The target was a sulfonate ABC transporter ATP-binding protein from Bacillaceae.

Target sequence: MPSQIIMRNIDMIFTSDRKQTHVLDDIDLTINKGEIYCLLGPSGCGKSTILKLLAGFESPTRGKVTVNQEIVKSIGPDRAVVFQTPNLFPWLTVFENVVFGLRMKKSSPDELKEKSSKFIEAVGLKGFEKHYPHELSGGMQQRAAIARALVNDPTVLLMDEPFAALDAQTRSLMQELVMDVWEQFHTTILFITHDIDEAIFIGDRIGVMSRNPGLIKKEYAIELPRPRTIDVITTFEFLDYKSAILKQIQEEVKTSH

Starting nanobody, numbered sequentially along the chain: QVQLVESGGGLVQPGGSLRLSCAASGFTISDFHMTWVRQAPGKGPEWIADIWEGDIKYRDDSTKGRFTISRDNAKNTLYLQMTSLKPEDTALYYCTAVEAPGIGNFYFHRYRGPGTQVTVSS

Modelled complex:
Amino acid sequence: MPSQIIMRNIDMIFTSDRKQTHVLDDIDLTINKGEIYCLLGPSGCGKSTILKLLAGFESPTRGKVTVNQEIVKSIGPDRAVVFQTPNLFPWLTVFENVVFGLRMKKSSPDELKEKSSKFIEAVGLKGFEKHYPHELSGGMQQRAAIARALVNDPTVLLMDEPFAALDAQTRSLMQELVMDVWEQFHTTILFITHDIDEAIFIGDRIGVMSRNPGLIKKEYAIELPRPRTIDVITTFEFLDYKSAILKQIQEEVKTSH
Amino acid sequence: QVQLVESGGGLVQPGGSLRLSCAASGFTISDFHMTWVRQAPGKGPEWIADIWEGDIKYRDDSTKGRFTISRDNAKNTLYLQMTSLKPEDTALYYCTAVEAPGIGNFYFHRYRGPGTQVTVSS
Repeated sequence: MPSQIIMRNIDMIFTSDRKQTHVLDDIDLTINKGEIYCLLGPSGCGKSTILKLLAGFESPTRGKVTVNQEIVKSIGPDRAVVFQTPNLFPWLTVFENVVFGLRMKKSSPDELKEKSSKFIEAVGLKGFEKHYPHELSGGMQQRAAIARALVNDPTVLLMDEPFAALDAQTRSLMQELVMDVWEQFHTTILFITHDIDEAIFIGDRIGVMSRNPGLIKKEYAIELPRPRTIDVITTFEFLDYKSAILKQIQEEVKTSH
Repeated sequence: QVQLVESGGGLVQPGGSLRLSCAASGFTISDFHMTWVRQAPGKGPEWIADIWEGDIKYRDDSTKGRFTISRDNAKNTLYLQMTSLKPEDTALYYCTAVEAPGIGNFYFHRYRGPGTQVTVSS
């Protein structure tokens, strides 16, 4: 598969009044088209900084970031983001939130209705199109945010701990939702999580980061067959991945001082 | 640096008219998706109308029949002309601005003003 996301020799240094903090140190990262890449590591290791660089919120201190061979210079619609907080427009319904980007591209009313119905149904919100965000659970709001992100047919999807605030049952349903949606559209995904089981369950590859400074220390290729169901979590192959990754994370915690 | 300031609210009798203004500084309003929103006491925010690249949308036909959104790019000002006002229109009215390059990415700078109170009462 061709490379779609490339980060080359990325350094990121933030300056406060008193000192510079070297958050990312010589990051090289390649994500292939249609791949789900999970980024895993301890708090403060720079996972969200990598996402911000890919989204175009920040420019790297050194190095370059490309998507489809084009340097990321600024925020753009080809890179959609799903945050832990859904950030729905509170004055808009589910339908109006989901189609917002299509309206800004001046898509026809028929296209708005067709695509919104497709993605709202795909995320399990059929029947809630006219509800406002305050009438939805946190999980339902996140489902709407995913539909909103996907309806514009983004080149890449960036997910920043999207399920961290959800209870365990809702979280499992959302993980299955992401895999079902990916099976339909094969959108390239960067998935940031602190949950080892989530990373193995969802990802094709996992990058494990250290802290102080942030580095990608090791990558794992997850060769579990798709589609994956919850039963995979108890298999020897899954547990072998989990054991190796847990050891790596424990080593990174011990050395990050 | 970026600022939105609403004006033109006040007390008006049922059936009356008001023109609200939203003056923007620190950015060019034609580059942004501009929205009028209202919030009545004890209720959630409710959009009224928005404008983006000459495209205008209203919440519903009833709103379109009584309210008109417009902008003056030379004055960098958004307007809401309200007619046939009803007691139900009593609310805090404010404008919002969303940076266009981030709309599909859902990473966008959102700006809102403090609002102007509209009270429709006998």

No experiment stands behind what follows; the structures and binding outcomes alike were computed.

## Step 1: Positions 33 and 100

Against the starting design, our first baseline, His33→Val + Ala100→Phe likely won on predicted binding. In CDR1, valine lay against target Phe100 and Met104, as histidine had. In CDR3, alanine had lacked a steady partner, whereas the binder's new Phe100 reached target Gly101 and Met104.

The pose shifted too, and binder Glu53 lost its backbone hydrogen bond to target Lys106. Covering more of the target's helix plausibly helped, although the two swaps could not be judged separately. Both were carried forward.

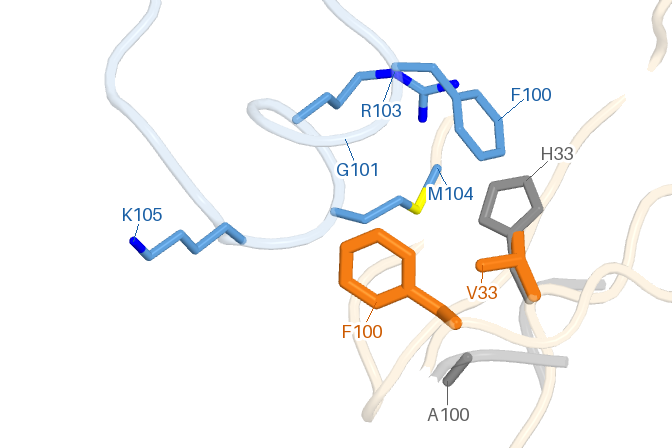
His33→Val + Ala100→Phe beside target Phe100, Gly101 and Met104, with old side chains gray, new ones orange and target residues blue. In every panel, a dashed line is a polar contact in that particular model; the discussion ignores those that don't recur across predictions.

## Step 2: Position 109

Next came His109→Val, and the predicted verdict was a gain. This CDR3 histidine had only grazed target Phe57 and Ile75. With valine, the binder moved, position 109 settled against target Phe89 and Trp91, and binder Gly104 formed a backbone hydrogen bond with target Val81. A nonpolar side chain probably suited those two aromatic rings better than a polar one. Val109 joined the baseline.

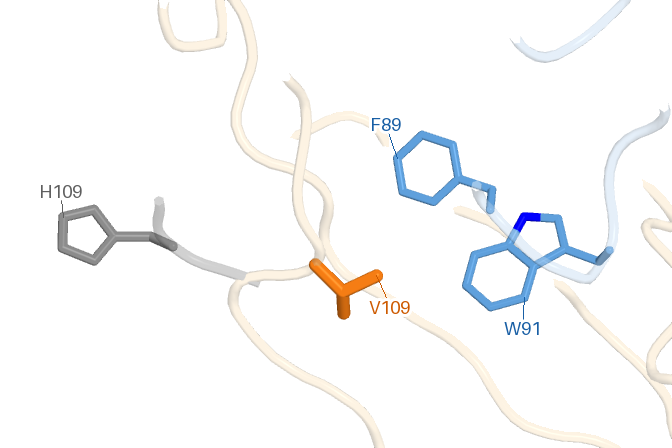
His109→Val beside target Phe89 and Trp91, with the old binder laid onto the new pose.

## Step 3: Positions 57 and 108

With Lys57→Ser + Phe108→Tyr, predicted binding held about steady. In CDR2, lysine had rested against target Arg103, and serine hydrogen-bonded to it instead. In CDR3, either ring at position 108 merely brushed target Phe89. Elsewhere that loop gained packing but lost hydrogen bonds to target Val81 and Arg148, so the changes may have cancelled. Neither swap was kept.

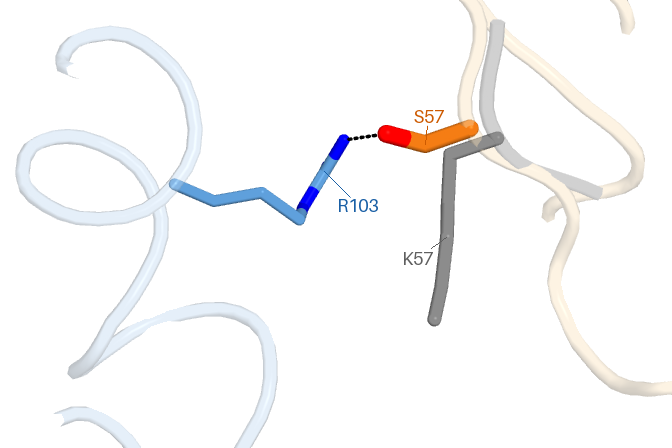
Lys57→Ser beside target Arg103.

## Step 4: Positions 105 and 108

With Asn105→Phe + Phe108→Tyr, the modelled association with the target seemed to deteriorate sharply. Binder Asn105, in CDR3, had made hydrogen bonds to target Arg148 and Ala149. Phenylalanine lay against target Phe57 and Val81 instead, and binder Tyr107 lost its backbone bond to target Asn87.

Position 108 still hardly met the target. That made the lost polar contacts around 105 a plausible cause, though neither swap was isolated. The baseline stayed.

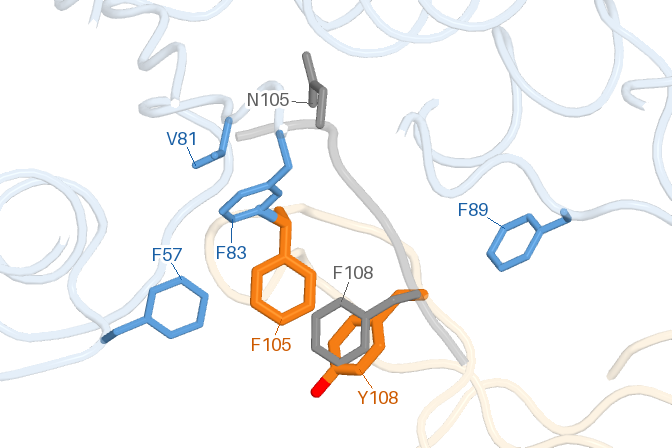
Asn105→Phe + Phe108→Tyr near target Phe57, Val81, Phe83 and Phe89, with the old binder laid onto the new pose.

## Step 5: Position 50

Against the baseline, Asp50→Gly likely lost heavily on predicted binding. This CDR2 aspartate had formed a salt bridge with target Arg103, and without it the binder could not be placed reliably on the target. Since only one residue changed, the result pointed directly at position 50, where the charge pair probably anchored the interface. Asp50 was retained.

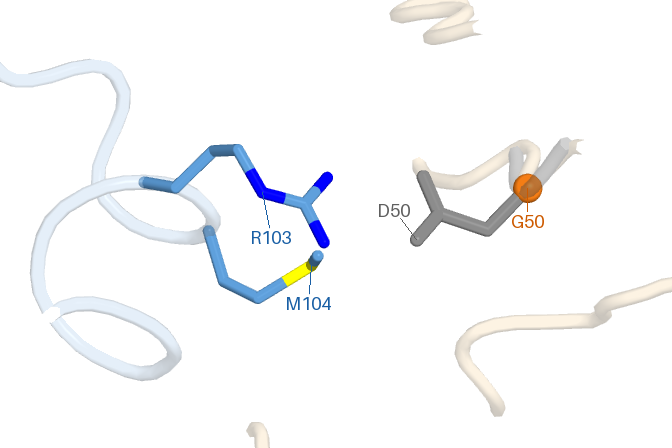
Asp50→Gly near target Arg103 and Met104, with the variant laid onto the earlier pose.

## Step 6: Positions 55 and 107

For Asp55→Ala + Tyr107→His, the computed verdict was a loss. In CDR2, alanine gave up the salt bridge that aspartate had made with target Lys106. In CDR3, histidine still met target Phe89, Phe100 and Gly101, but lacked tyrosine's contact with Arg148 and its backbone bond to Asn87. The missing charge, the smaller ring or both could have been responsible. Both swaps were dropped.

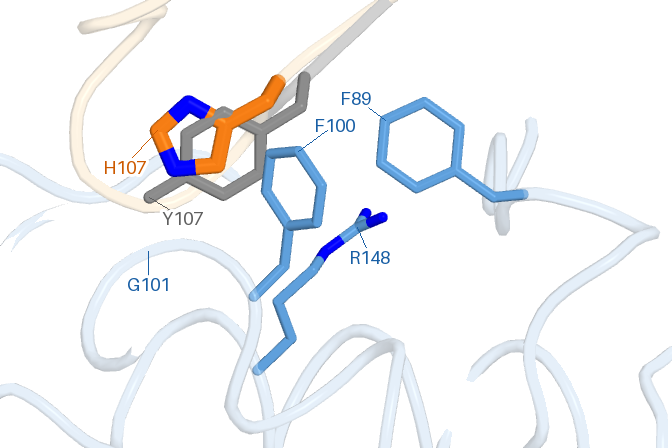
Tyr107→His among target Phe89, Phe100, Gly101 and Arg148.

## Step 7: Positions 57 and 103

With Lys57→Ser + Ile103→Gly, predicted binding improved. Serine again hydrogen-bonded to target Arg103, replacing a lysine that had put two positive charges together. In CDR3, isoleucine's contact with target Phe57 gave way to a bond from glycine's backbone to target Lys105.

Binder Arg59 also gained a salt bridge to target Glu96 and a hydrogen bond to Tyr132, while CDR3 lost bonds to target Val81, Arg148 and Ala149. Glycine's flexibility may have let the loop resettle, but neither swap was tried alone. Both entered the baseline.

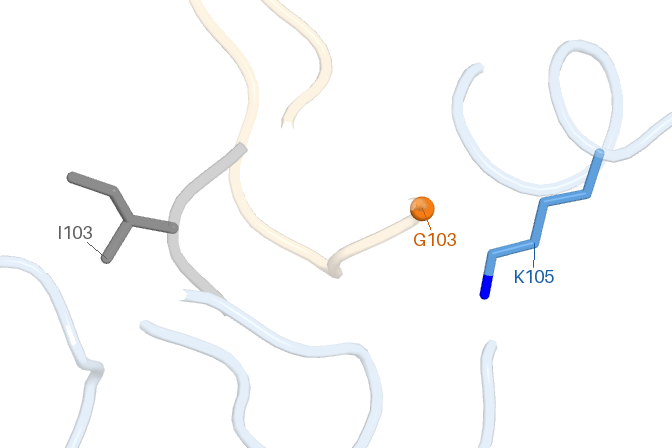
Ile103→Gly beside target Lys105, with the old binder laid onto the new pose.

## Step 8: Positions 52 and 103

With Trp52→Tyr + Gly103→Pro, the computed association seemed to weaken. In CDR2, tyrosine leaned on target Met104 as tryptophan had. Proline touched target Phe57 and Ile75, but glycine's backbone bond to Lys105 disappeared and neighbouring loop contacts rearranged. Proline restricts the backbone, which may have suited this loop poorly, though the smaller ring at 52 could also have mattered. The baseline was unchanged.

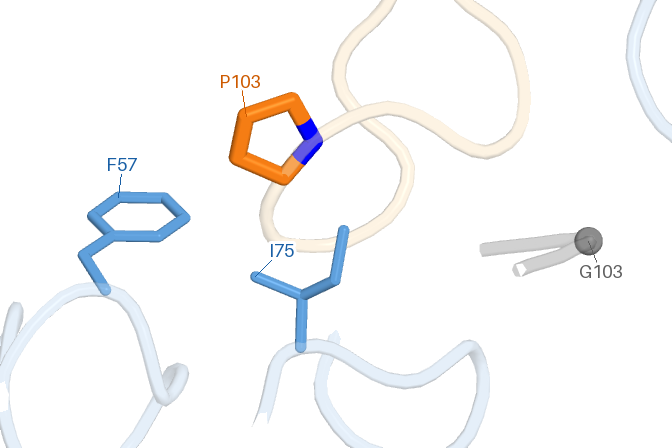
Gly103→Pro near target Phe57 and Ile75, with the old binder laid onto the new pose.

## Step 9: Positions 107 and 109

Against the baseline, Tyr107→Phe + Val109→Ile likely lost on modelled binding. Both CDR3 positions kept their target partners: Phe89, Phe100, Gly101 and Arg148 for 107, and Phe89 and Trp91 for 109. The contacts therefore did not explain the cost of removing a hydroxyl and adding one carbon. The pair was set aside.

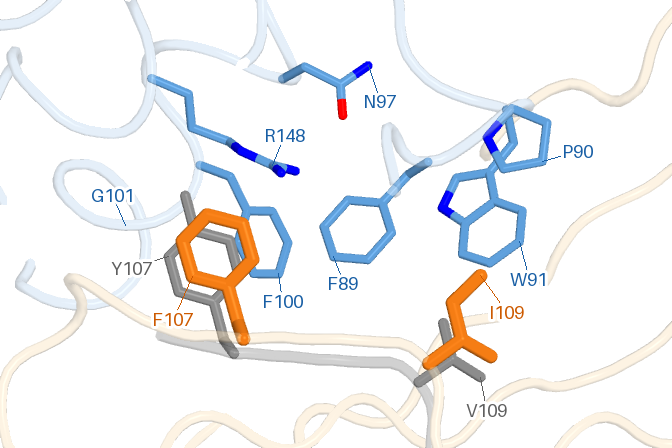
Tyr107→Phe + Val109→Ile among target Phe89, Trp91, Phe100, Gly101 and Arg148.

## Step 10: Positions 50 and 59

Then came Asp50→Lys + Arg59→Phe, and the predicted verdict was a large loss. These CDR2 residues had held salt bridges to target Arg103 and Glu96, respectively, and the variant had no dependable placement. Lysine would bring a positive charge toward target Arg103, while phenylalanine could not pair with Glu96. This agreed with step 5, but left the share of position 59 unknown. Neither swap survived.

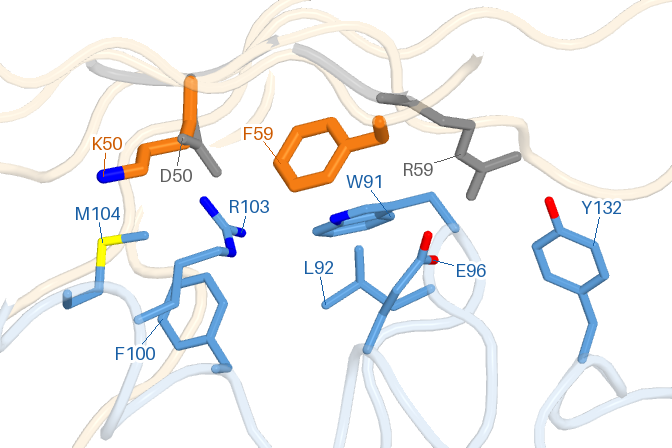
Asp50→Lys + Arg59→Phe near target Glu96, Arg103 and Tyr132, with the variant laid onto the earlier pose.

## Step 11: Position 109

With Val109→Phe, expected binding stayed about level. The ring sat against target Phe89 and Trp91, as valine had, and nearby binder residues picked up contacts with target Trp91 and Phe57. The site apparently had room for a larger nonpolar group without rewarding it. The baseline kept valine.

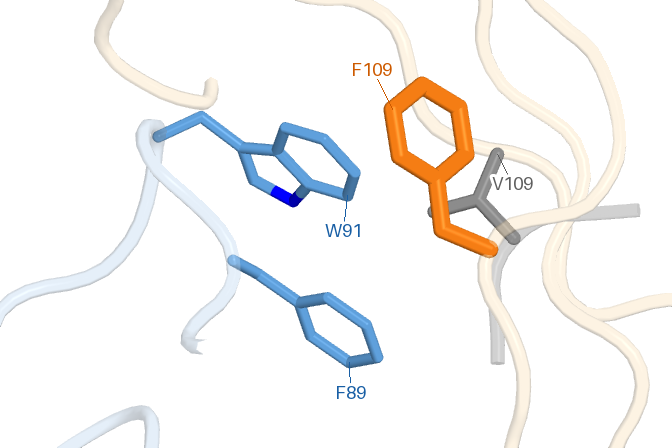
Val109→Phe beside target Phe89 and Trp91.

## Step 12: Positions 100 and 105

With Phe100→Leu + Asn105→Phe, the predicted association seemed to deteriorate. Binder Phe100 had covered target Gly101, Met104 and Lys105, whereas leucine reached only Met104. Binder Asn105 had hydrogen-bonded to target Asn152 and the backbones of Pro77 and Arg79. Phenylalanine offered only packing, against target Pro77, Lys105 and Asn152. Reduced coverage and lost hydrogen bonds may both have contributed, and the pair was not adopted.

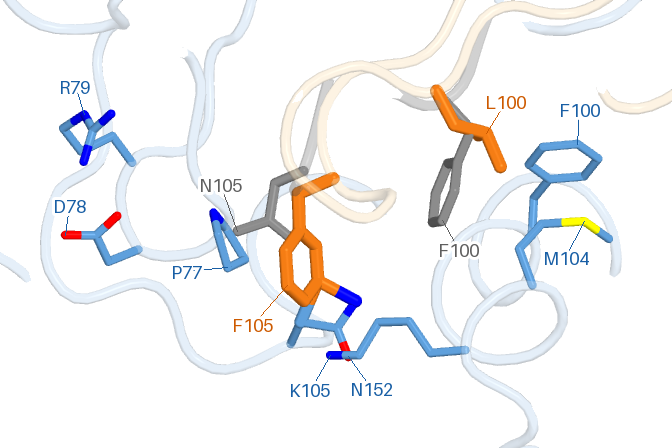
Phe100→Leu + Asn105→Phe near target Pro77, Arg79, Met104, Lys105 and Asn152.

## Step 13: Positions 96 and 105

Against the baseline, Thr96→Phe + Asn105→Trp likely tied on predicted binding. At the base of CDR3, position 96 touched target Trp91 before and after. Tryptophan spread across a target patch including Phe57, Ile75, Val81 and Phe83, and hydrogen-bonded to the backbones of Gly76 and Arg79.

Unlike phenylalanine, tryptophan has a side-chain hydrogen-bond donor, which may explain why it was tolerated. Losses elsewhere, including binder Gly103's bond to target Lys105, perhaps offset the wider contact. The baseline stood.

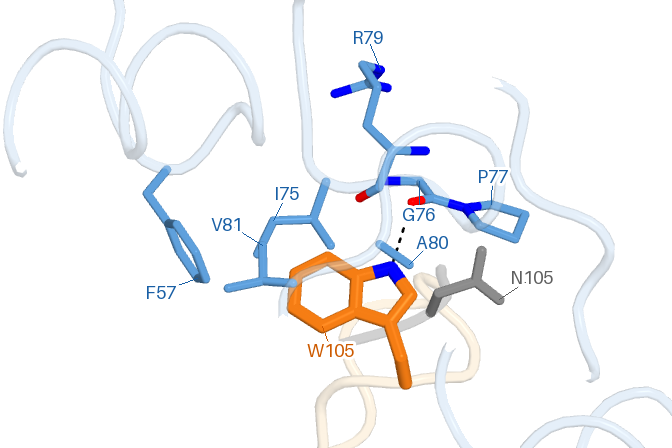
Asn105→Trp among target Phe57, Ile75, Gly76, Arg79 and Val81.

## Step 14: Positions 55 and 98

For Asp55→Ile + Val98→Tyr, the modelled verdict was a heavy loss. Isoleucine touched target Met104 and Lys106 but could not keep the salt bridge to the lysine. In CDR3, tyrosine retained valine's contacts with target Phe89 and Phe100 and added packing and a hydrogen bond with Trp91.

Further along the loop, however, bonds to target Lys105 and Pro77 vanished. The added bulk may have displaced CDR3, the lost charge may have hurt, or both. Neither swap was taken up.

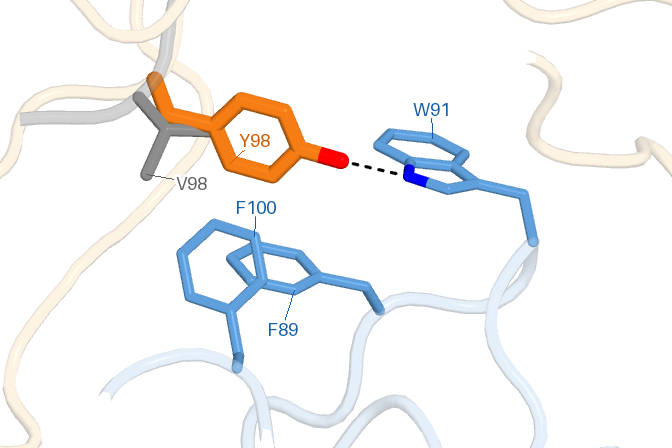
Val98→Tyr beside target Phe89, Trp91 and Phe100.

## Step 15: Positions 59 and 100

With Arg59→His + Phe100→Thr, predicted binding weakened greatly. Arginine had engaged target Glu96 and Tyr132, and phenylalanine had covered target Gly101, Met104 and Lys105. Neither shorter replacement found a lasting partner, and binder Asp55 lost its salt bridge to target Lys106 as well. Losing several attachments at once probably accounted for the drop. The baseline remained.

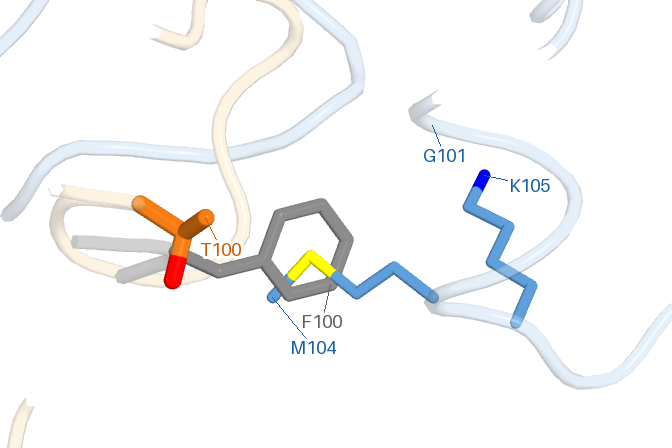
Binder Phe100→Thr near target Gly101, Met104 and Lys105.

## What the predictions favored

The best design overall came from step 7 and carried His33→Val + Lys57→Ser + Ala100→Phe + Ile103→Gly + His109→Val. It was predicted to bind far better than the start, with a confidently modelled interface.

Final sequence: QVQLVESGGGLVQPGGSLRLSCAASGFTISDFVMTWVRQAPGKGPEWIADIWEGDISYRDDSTKGRFTISRDNAKNTLYLQMTSLKPEDTALYYCTAVEFPGGGNFYFVRYRGPGTQVTVSS

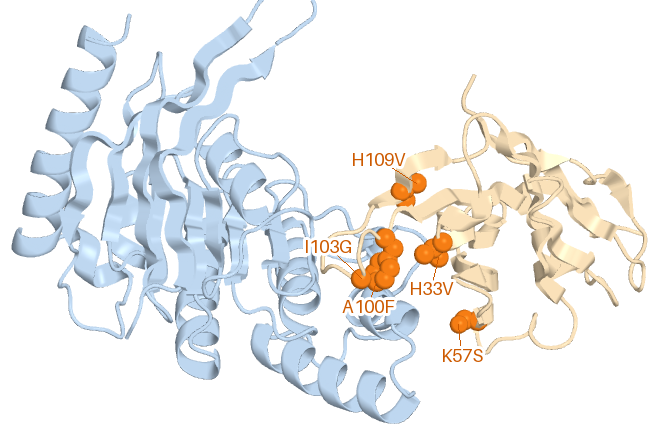
The whole final complex, with the target pale blue, the binder pale orange and the side chains that differ from the start as orange spheres.

In CDR2, the predictions favored complementary charges: binder Asp50 opposite target Arg103, Asp55 opposite target Lys106, and Arg59 opposite target Glu96. The evidence was clearest for Asp50, the only one changed alone. A small, polar Ser57 added a hydrogen bond beside it.

They also favored nonpolar cover for two target patches. Binder Val98 and Val109, with framework Val37, Pro45 and Trp47, lay around target Phe89 and Trp91, and phenylalanine served about as well at 109. Binder Val33, Trp52 and Phe100 gathered on target Met104. Elsewhere in CDR3, the paired swaps suggested a flexible glycine at 103, a side chain able to donate hydrogen bonds at 105, and tyrosine at 107.

The predictions argued against removing or reversing the CDR2 charges. Less certainly, they disfavored shrinking binder Phe100, or placing tyrosine at 98, proline at 103 or phenylalanine at 105. Once the charges were paired and the nonpolar patches covered, the bulkier side chains tried brought no predicted gain.